# Refining a minibinder against a Rhodococcus ESX-1 secretion-associated protein

The target is an ESX-1 secretion-associated protein from Rhodococcus.

Target sequence: MSLYVDHTALEEITATCGAASRTVGEVGETVPLSVDAGDATALVLGIAALLLENGGELVAALAKTSVVVAEINTAYRNGDHDLASDLTRAWTE

Starting binder sequence: SASIKKWFKEFLSKKKEVAKIVDKKVDKAVKKQKKDDDDEDDQIKSIIKVLKTFKKFMKGSPKNFDPEFIDKLVKLVEKNDVEELAKIKAELQ

The predicted pose of the binder on its target:
């Protein structure tokens, strides 16, 4: 019996993190492949690549958070408290 | 040159927007669960722990979300400022 769980709030977090992951990834994919910045061209492209790498870490973290929260929410709804505890430990270490 | 400046603005602004929305949702969920803190529902505490772990990750990347960093980067690209862009690239590594 889980009278203390706000499943709507958890579903909102799941949806928000999933949508955020997709949106950041989509904007990241629009990076220009060719730039004219004169002598700064290689530096500008290198900075874009580093920002993409950082954005990729954010995309992955958002996607994983969305999946883990959804799995814990589902485990809780099914009464599988051991699975929910295992999922939390595996993600948080 | 104009396309990469637009991309920097869009990508960094989107990352900032997403982080703000997710942080707000996480804060709302954490406060709601703390009102039920006297109850020993391990699944609620597990979800809060997962969200706090993600929030720590978001805080670990503060410079990329700063509006001043976005403006600085765009201006340096506009000027093709090789020396300052090299410093930014080194800071991102």
């Amino acid at each position: 019996m889980s009278l203390y769980v706000d499943h709507t709030a958890l579903e909102e977090i799941t949806a928000t993190c999933g949508a955020a992951s997709r949106t950041v990834g989509e904007v990241g994919e629009t990076v220009p492949l060719s730039v004219d910045a004169g002598d700064a061209t290689a530096l500008v492209l290198g900075i874009a690549a580093l920002l993409l790498e950082n954005g990729g870490e954010l995309v992955a973290a958002l996607a994983k958070t969305s999946v883990v929260v959804a799995e814990i929410n589902t485990a809780y709804r099914n009464g599988d408290h051991d699975l929910a505890s295992d999922l939390t430990r595996a993600w948080t270490e | 040159s104009a396309s990469i400046k637009k991309w920097f603005k869009e990508f960094l602004s989107k990352k900032k927007e997403v982080a703000k929305i997710v942080d707000k949702k996480v804060d709302k969920a954490v406060k709601k669960q703390k009102k039920d803190d006297d109850d020993e529902d391990d699944q609620i505490k597990s979800i809060i722990k997962v969200l706090k772990t993600f929030k720590k990750f978001m805080k670990g990347s503060p410079k990329n979300f700063d509006p001043e960093f976005i403006d600085k980067l765009v201006k340096l690209v506009e000027k093709n400022d090789v020396e300052e862009l090299a410093k930014i690239k080194a800071e991102l590594q």

All structures and binding outcomes described here are computed, not measured.

## Candidate 1

The starting binder, the initial reference, receives F to M at position 8 and K to F at position 89. The pair is predicted to be deleterious and is discarded. In the reference, binder F8 rests on target V44, I47, A48 and L51, and binder K89 on target G46 and I47. Flexible methionine may cover this hydrophobic patch less well than a ring, but the candidate cannot be placed reliably, and either substitution could be responsible.

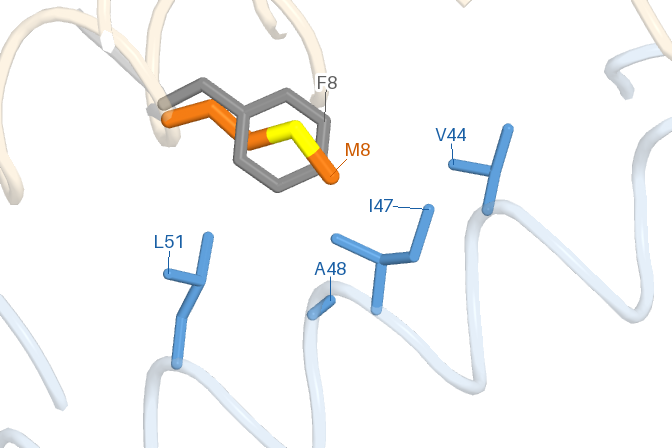
F to M at binder position 8, with the old side chain gray, the new one orange, and target V44, I47, A48 and L51 blue. The close-ups each come from a single predicted structure, whose polar contacts are dashed; only those that persist from model to model count as bonds in the text.

## Candidate 2

With L to S at position 12 and D to F at position 36, the binder outperforms the reference in silico. Binder S12 gives up the leucine's contact with target L51, while binder F36 reaches target Y4, where the aspartate had no lasting partner. The aromatic contact may outweigh the loss, although neither substitution is tested alone. Both enter the reference.

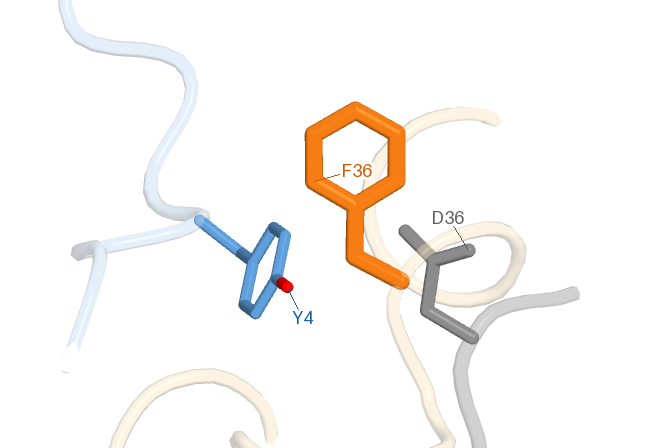
D to F at binder position 36, beside target Y4.

## Candidate 3

F to Y at position 11, together with I to K at position 48, is predicted to be beneficial. Binder Y11 keeps the phenylalanine's contacts with target V24, V27, G28, L52 and G55. Position 48 has no persistent target contact before or after, and binder K49 loses one with target T88. These contacts do not explain the gain. The candidate becomes the reference.

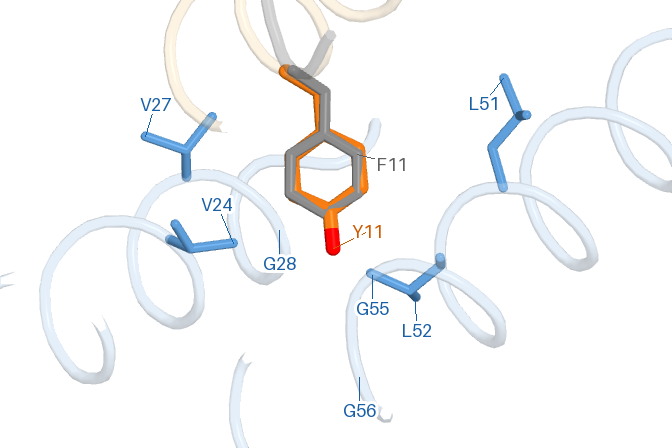
F to Y at binder position 11, among target V24, V27, G28, L52 and G55.

## Candidate 4

This candidate carries S to K at position 46 and T to A at position 53, and it underperforms in silico. Binder S46 sits against target T88, whereas the lysine only grazes target S85 and T88. Alanine loses the contact of binder T53 with target T92, and binder N64 leaves target L51. Thinner packing along the binder's second helix is a plausible cause. The reference stands.

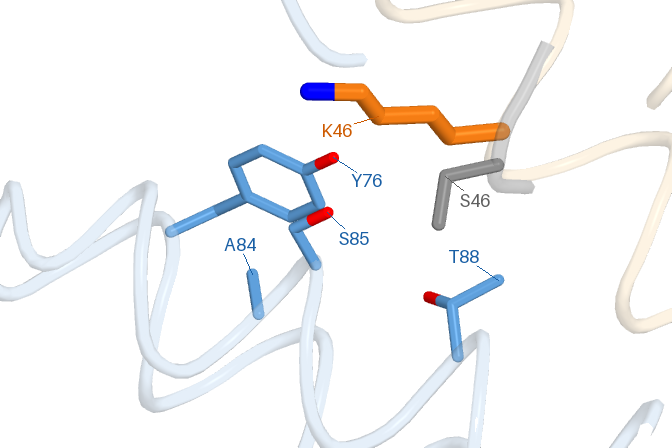
S to K at binder position 46, near target S85 and T88.

## Candidate 5

The substitutions are W to L at position 7, K to E at position 32 and F to S at position 54. Together they are predicted to be strongly deleterious, and none is kept.

No dependable complex emerges, so only the old contacts offer clues. Binder W7 hydrogen-bonds to the backbone of target V27 and covers target T30, V31, P32, A48 and L52. Leucine is smaller, and its side chain cannot donate that bond, making it a reasonable suspect. However, binder K32 (against target D6 and A9) reverses charge, and binder F54 (against target A61, L62 and T65) loses its ring, so the cause is unresolved.

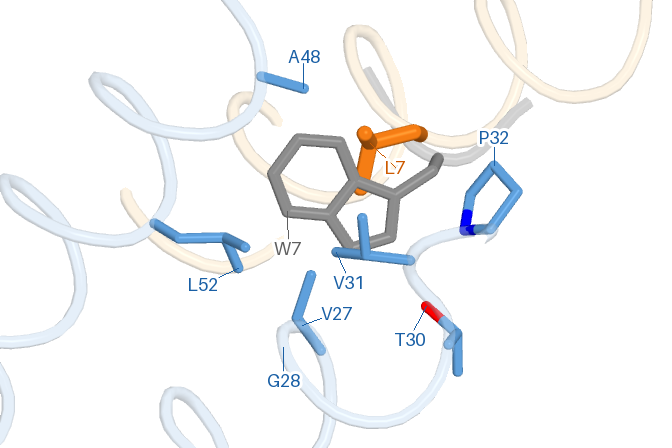
W to L at binder position 7, with target V27, T30, V31, P32, A48 and L52.

## Candidate 6

Combining F to Q at position 8 with K to V at position 49 gives a candidate that underperforms by a wide margin in silico. Its position on the target is uncertain. In the reference, binder K49 lies against target T92, and binder F8 covers the hydrophobic patch around target I47. Burying a polar amide there is probably costly, consistent with the milder setback involving nonpolar methionine, though neither candidate isolates position 8. Both substitutions are dropped.

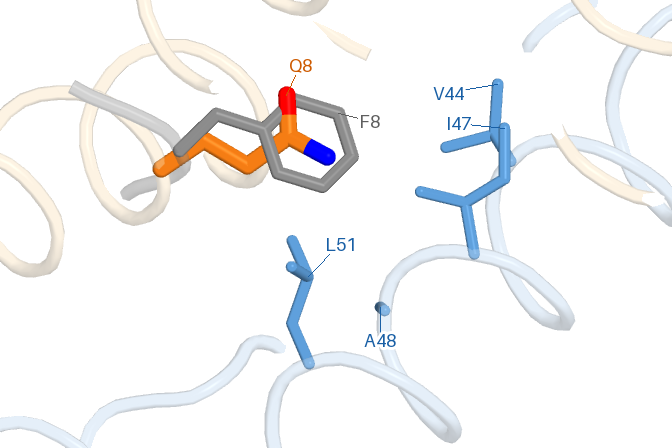
F to Q at binder position 8, facing target V44, I47, A48 and L51.

## Candidate 7

The pairing of T to V at position 53 and P to S at position 62 is predicted to be neutral. Valine, similar to threonine in shape but nonpolar, keeps the contact with target T92 and adds target W91. Position 62 has no stable target partner in either form, while binder Q33 loses its hydrogen bond and packing with target D6. Gain and loss may cancel, and the reference is unchanged.

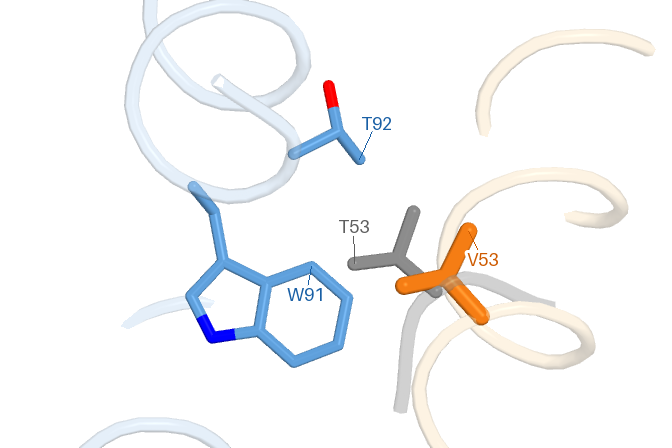
T to V at binder position 53, beside target W91 and T92.

## Candidate 8

Here E to I at position 10 joins K to S at position 49 and L to F at position 85. The candidate underperforms severely in silico and is set aside. In the reference, binder E10 meets target V27, binder K49 meets target T92, and binder L85 fits against target L43 and I47. A rigid ring might crowd that last site, but without a trustworthy model of the complex the three effects cannot be separated.

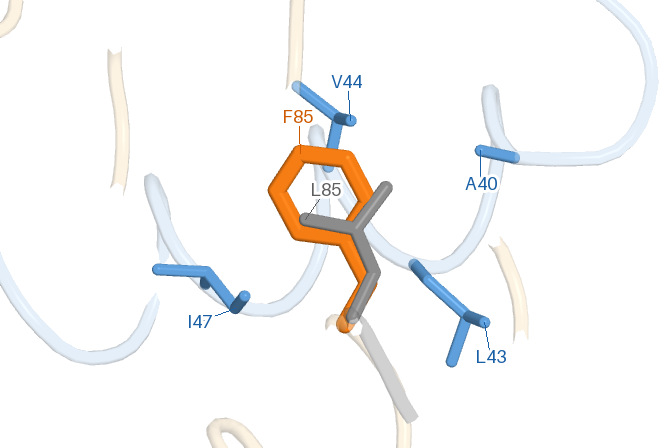
L to F at binder position 85, near target A40, L43, V44 and I47.

## Candidate 9

Introducing E to V at position 10 and V to L at position 18 is predicted to be deleterious. Binder V10 only brushes target V27, on which the glutamate rested. Binder L18 retains target A20 but exchanges target V24 for T23. Although binder W7 gains a hydrogen bond to target T30, binder V26 loses target I13, suggesting that the first helix sits less snugly. The reference is retained.

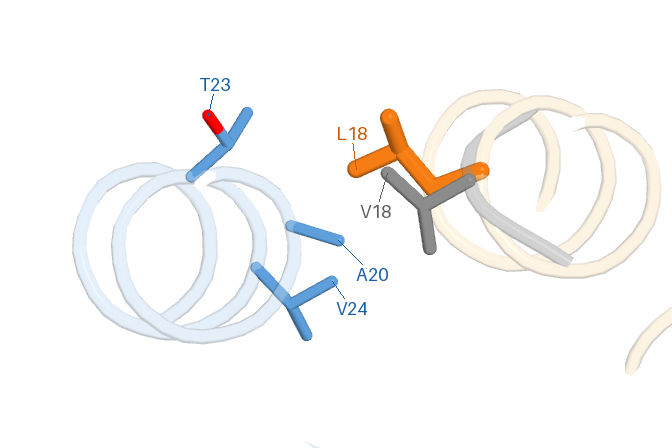
V to L at binder position 18, with target A20, T23 and V24.

## Candidate 10

A binder with K to A at position 15, F to I at position 57 and P to S at position 62 outperforms the reference in silico. All three substitutions are carried forward.

Binder K15 leaned on target L58, which the alanine scarcely reaches. Binder I57 meets target W91 in place of the phenylalanine's partners, target E57 and A61. Binder S62 makes no lasting contact, but neighboring S61 gains a backbone hydrogen bond to target N54 and packing against target L58, while binder F65 gains target L51. Binder K25, M58 and N64 lose contacts. Smaller side chains may let the end of the second helix and its loop settle differently. Serine at position 62 also appeared in a neutral candidate, so it may be insufficient alone.

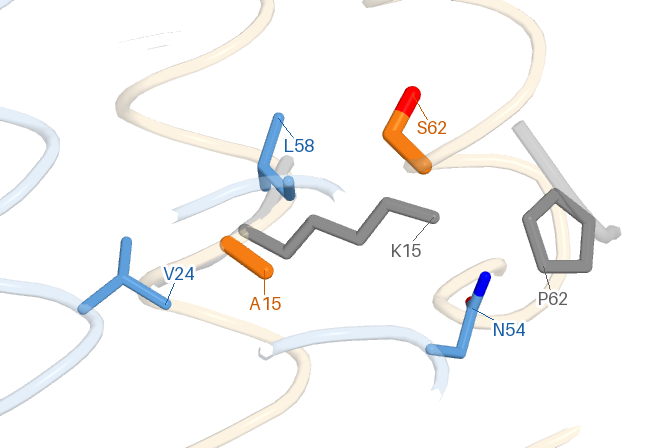
K to A at binder position 15 and P to S at position 62, with target V24, N54 and L58.

## Candidate 11

D to N at position 66 plus A to K at position 86 is predicted to be neutral. Loop position 66 stays out of the interface, and binder K86 contacts target L43 as alanine did, presumably through its hydrocarbon stem. Binder K89 gains target L50 while binder E10 loses target V27. Neither substitution is adopted.

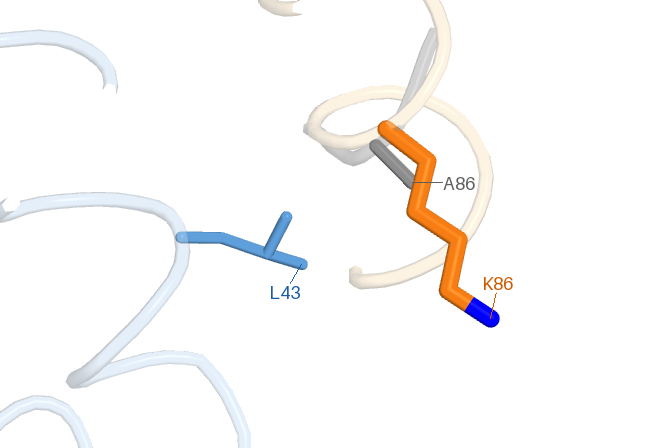
A to K at binder position 86, beside target L43.

## Candidate 12

With A to K at position 2, S to K at position 46 and K to L at position 49, the candidate roughly matches the reference in silico and does not replace it. Binder K2 skims target T30 and P32, and binder L49 preserves the contact with target T92. Binder K46 now hydrogen-bonds to target S85 and stays against T88. Lysine can evidently be accommodated here, hinting that alanine at position 53 was the liability in candidate 4, though the backgrounds differ.

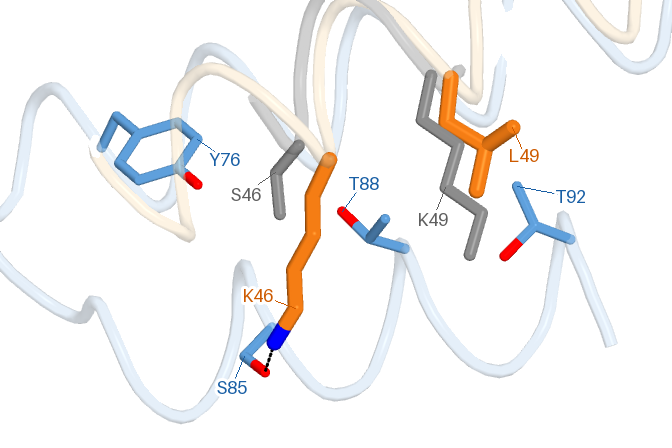
S to K at binder position 46 and K to L at position 49, with target S85, T88 and T92.

## Candidate 13

The combination of N to K at position 64 and V to I at position 82 is predicted to be neutral. Binder K64 hydrogen-bonds to target N54, which the asparagine hardly reached, but binder S61 loses its own bond to that residue, possibly an even trade. Binder I82 has the same partners as valine: target D39, A40 and L43. The reference stays.

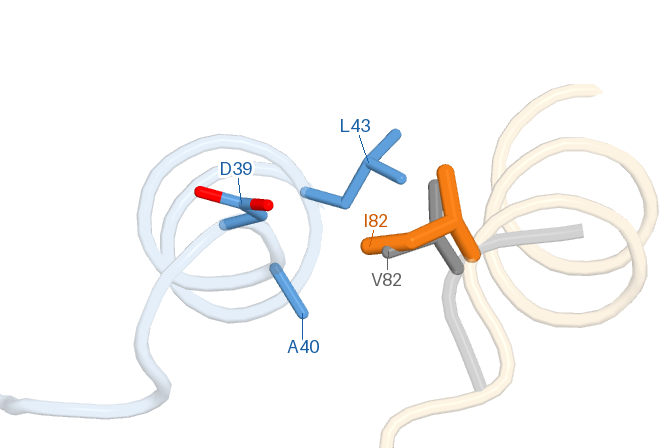
V to I at binder position 82, against target D39, A40 and L43.

## Candidate 14

A to K at position 2 and G to A at position 60 leave performance in silico about the same. Position 2 has no consistent target contact in either form, and binder A60 loses only the glycine's marginal approach to target N54. Their peripheral placement probably explains the tolerance. Neither is retained.

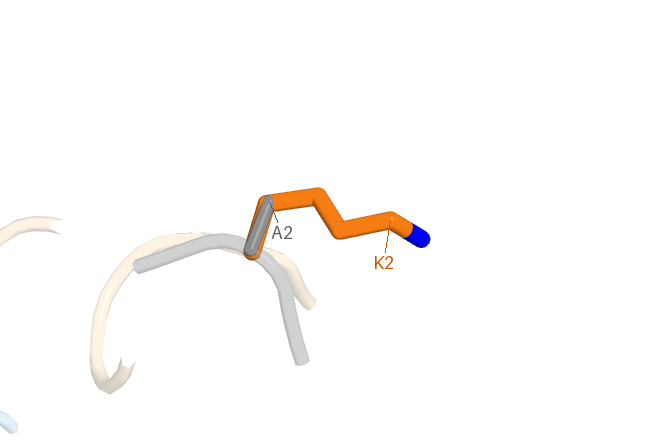
A to K at binder position 2, with no target residue close enough to be drawn.

## Candidate 15

When A to K at position 2 accompanies A to K at position 86, the result is predicted to be neutral. This time binder K2 hydrogen-bonds to target T30, while binder K86 maintains the contact with target L43 and binder S46 loses target T88. A hydrogen bond at the rim competes with water and may add little. The reference is kept.

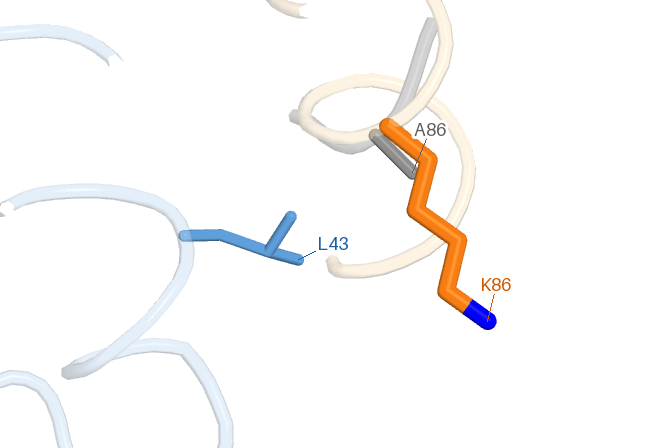
A to K at binder position 86, next to target L43.

## Candidate 16

I to V at position 44 with F to K at position 54 is predicted to be neutral, and the pair is not adopted. The shorter binder V44 loses target Y4. Binder K54 keeps target T65, loses the ring's contacts with target C17 and L62, and approaches the like charge of target K64. New packing of binder M58 against target L58 and L62 may compensate, but the contacts do not fully explain this tolerance.

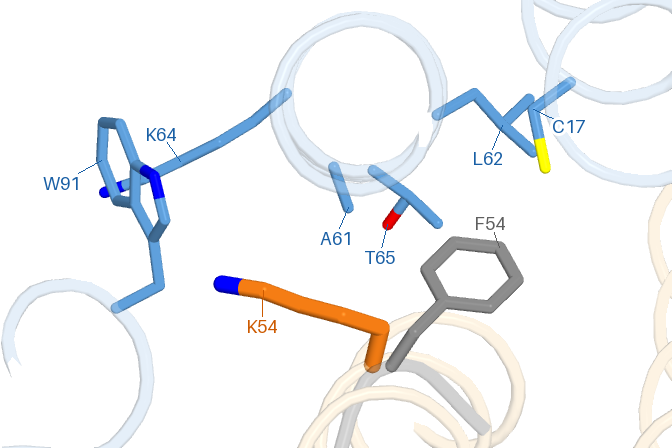
F to K at binder position 54, among target C17, L62, K64 and T65.

## The final design

Candidate 10 is the best design overall and far outperforms the starting binder in silico. It accumulates the substitutions of candidates 2, 3 and 10, giving binder Y11, S12, A15, F36, K48, I57 and S62. Its interface is predicted with confidence, although the contact between binder F36 and target Y4 does not persist in it.

Final binder sequence: SASIKKWFKEYSSKAKEVAKIVDKKVDKAVKKQKKFDDDEDDQIKSIKKVLKTFKKIMKGSSKNFDPEFIDKLVKLVEKNDVEELAKIKAELQ

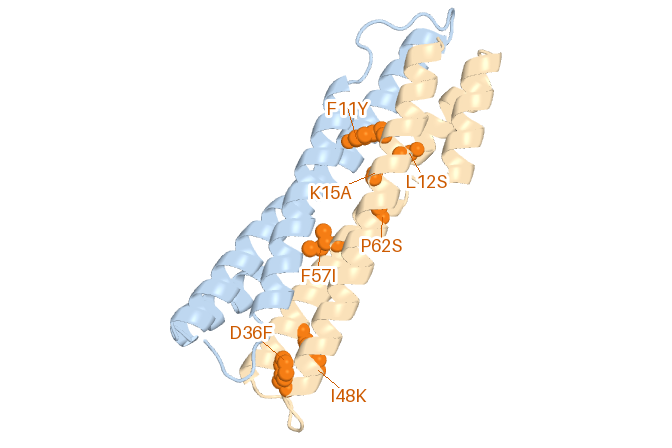
The whole final complex, with the target pale blue, the binder pale orange, and side chains that differ from the start as orange spheres.

## What this target wants from a binder

The predictions favor aromatic residues on the binder's first helix: W7 for packing and its hydrogen bond to the backbone of target V27, F8 for the patch around target I47, and Y11 against target V24, V27 and L52. Compact binder V18 continues this face. Aliphatic binder L73, V77, V82, L85, I88 and L92 cover the target helix running from A40 to L51.

On the second helix, the favored design places binder V50, T53 and I57, all beta-branched, against target W91. It also pairs a small residue at binder position 15 with binder S61 and F65 lying near target N54. Binder positions 2 and 86 accept lysine without predicted benefit, and in one candidate so does position 54.

The predictions argue against replacing the rings of binder W7 or F8, enlarging binder V18 or L85, or trimming binder T53 to alanine. Both candidates that exchange binder E10 for a hydrophobic residue also underperform. Each caution is an inference, because every substitution is tested alongside others.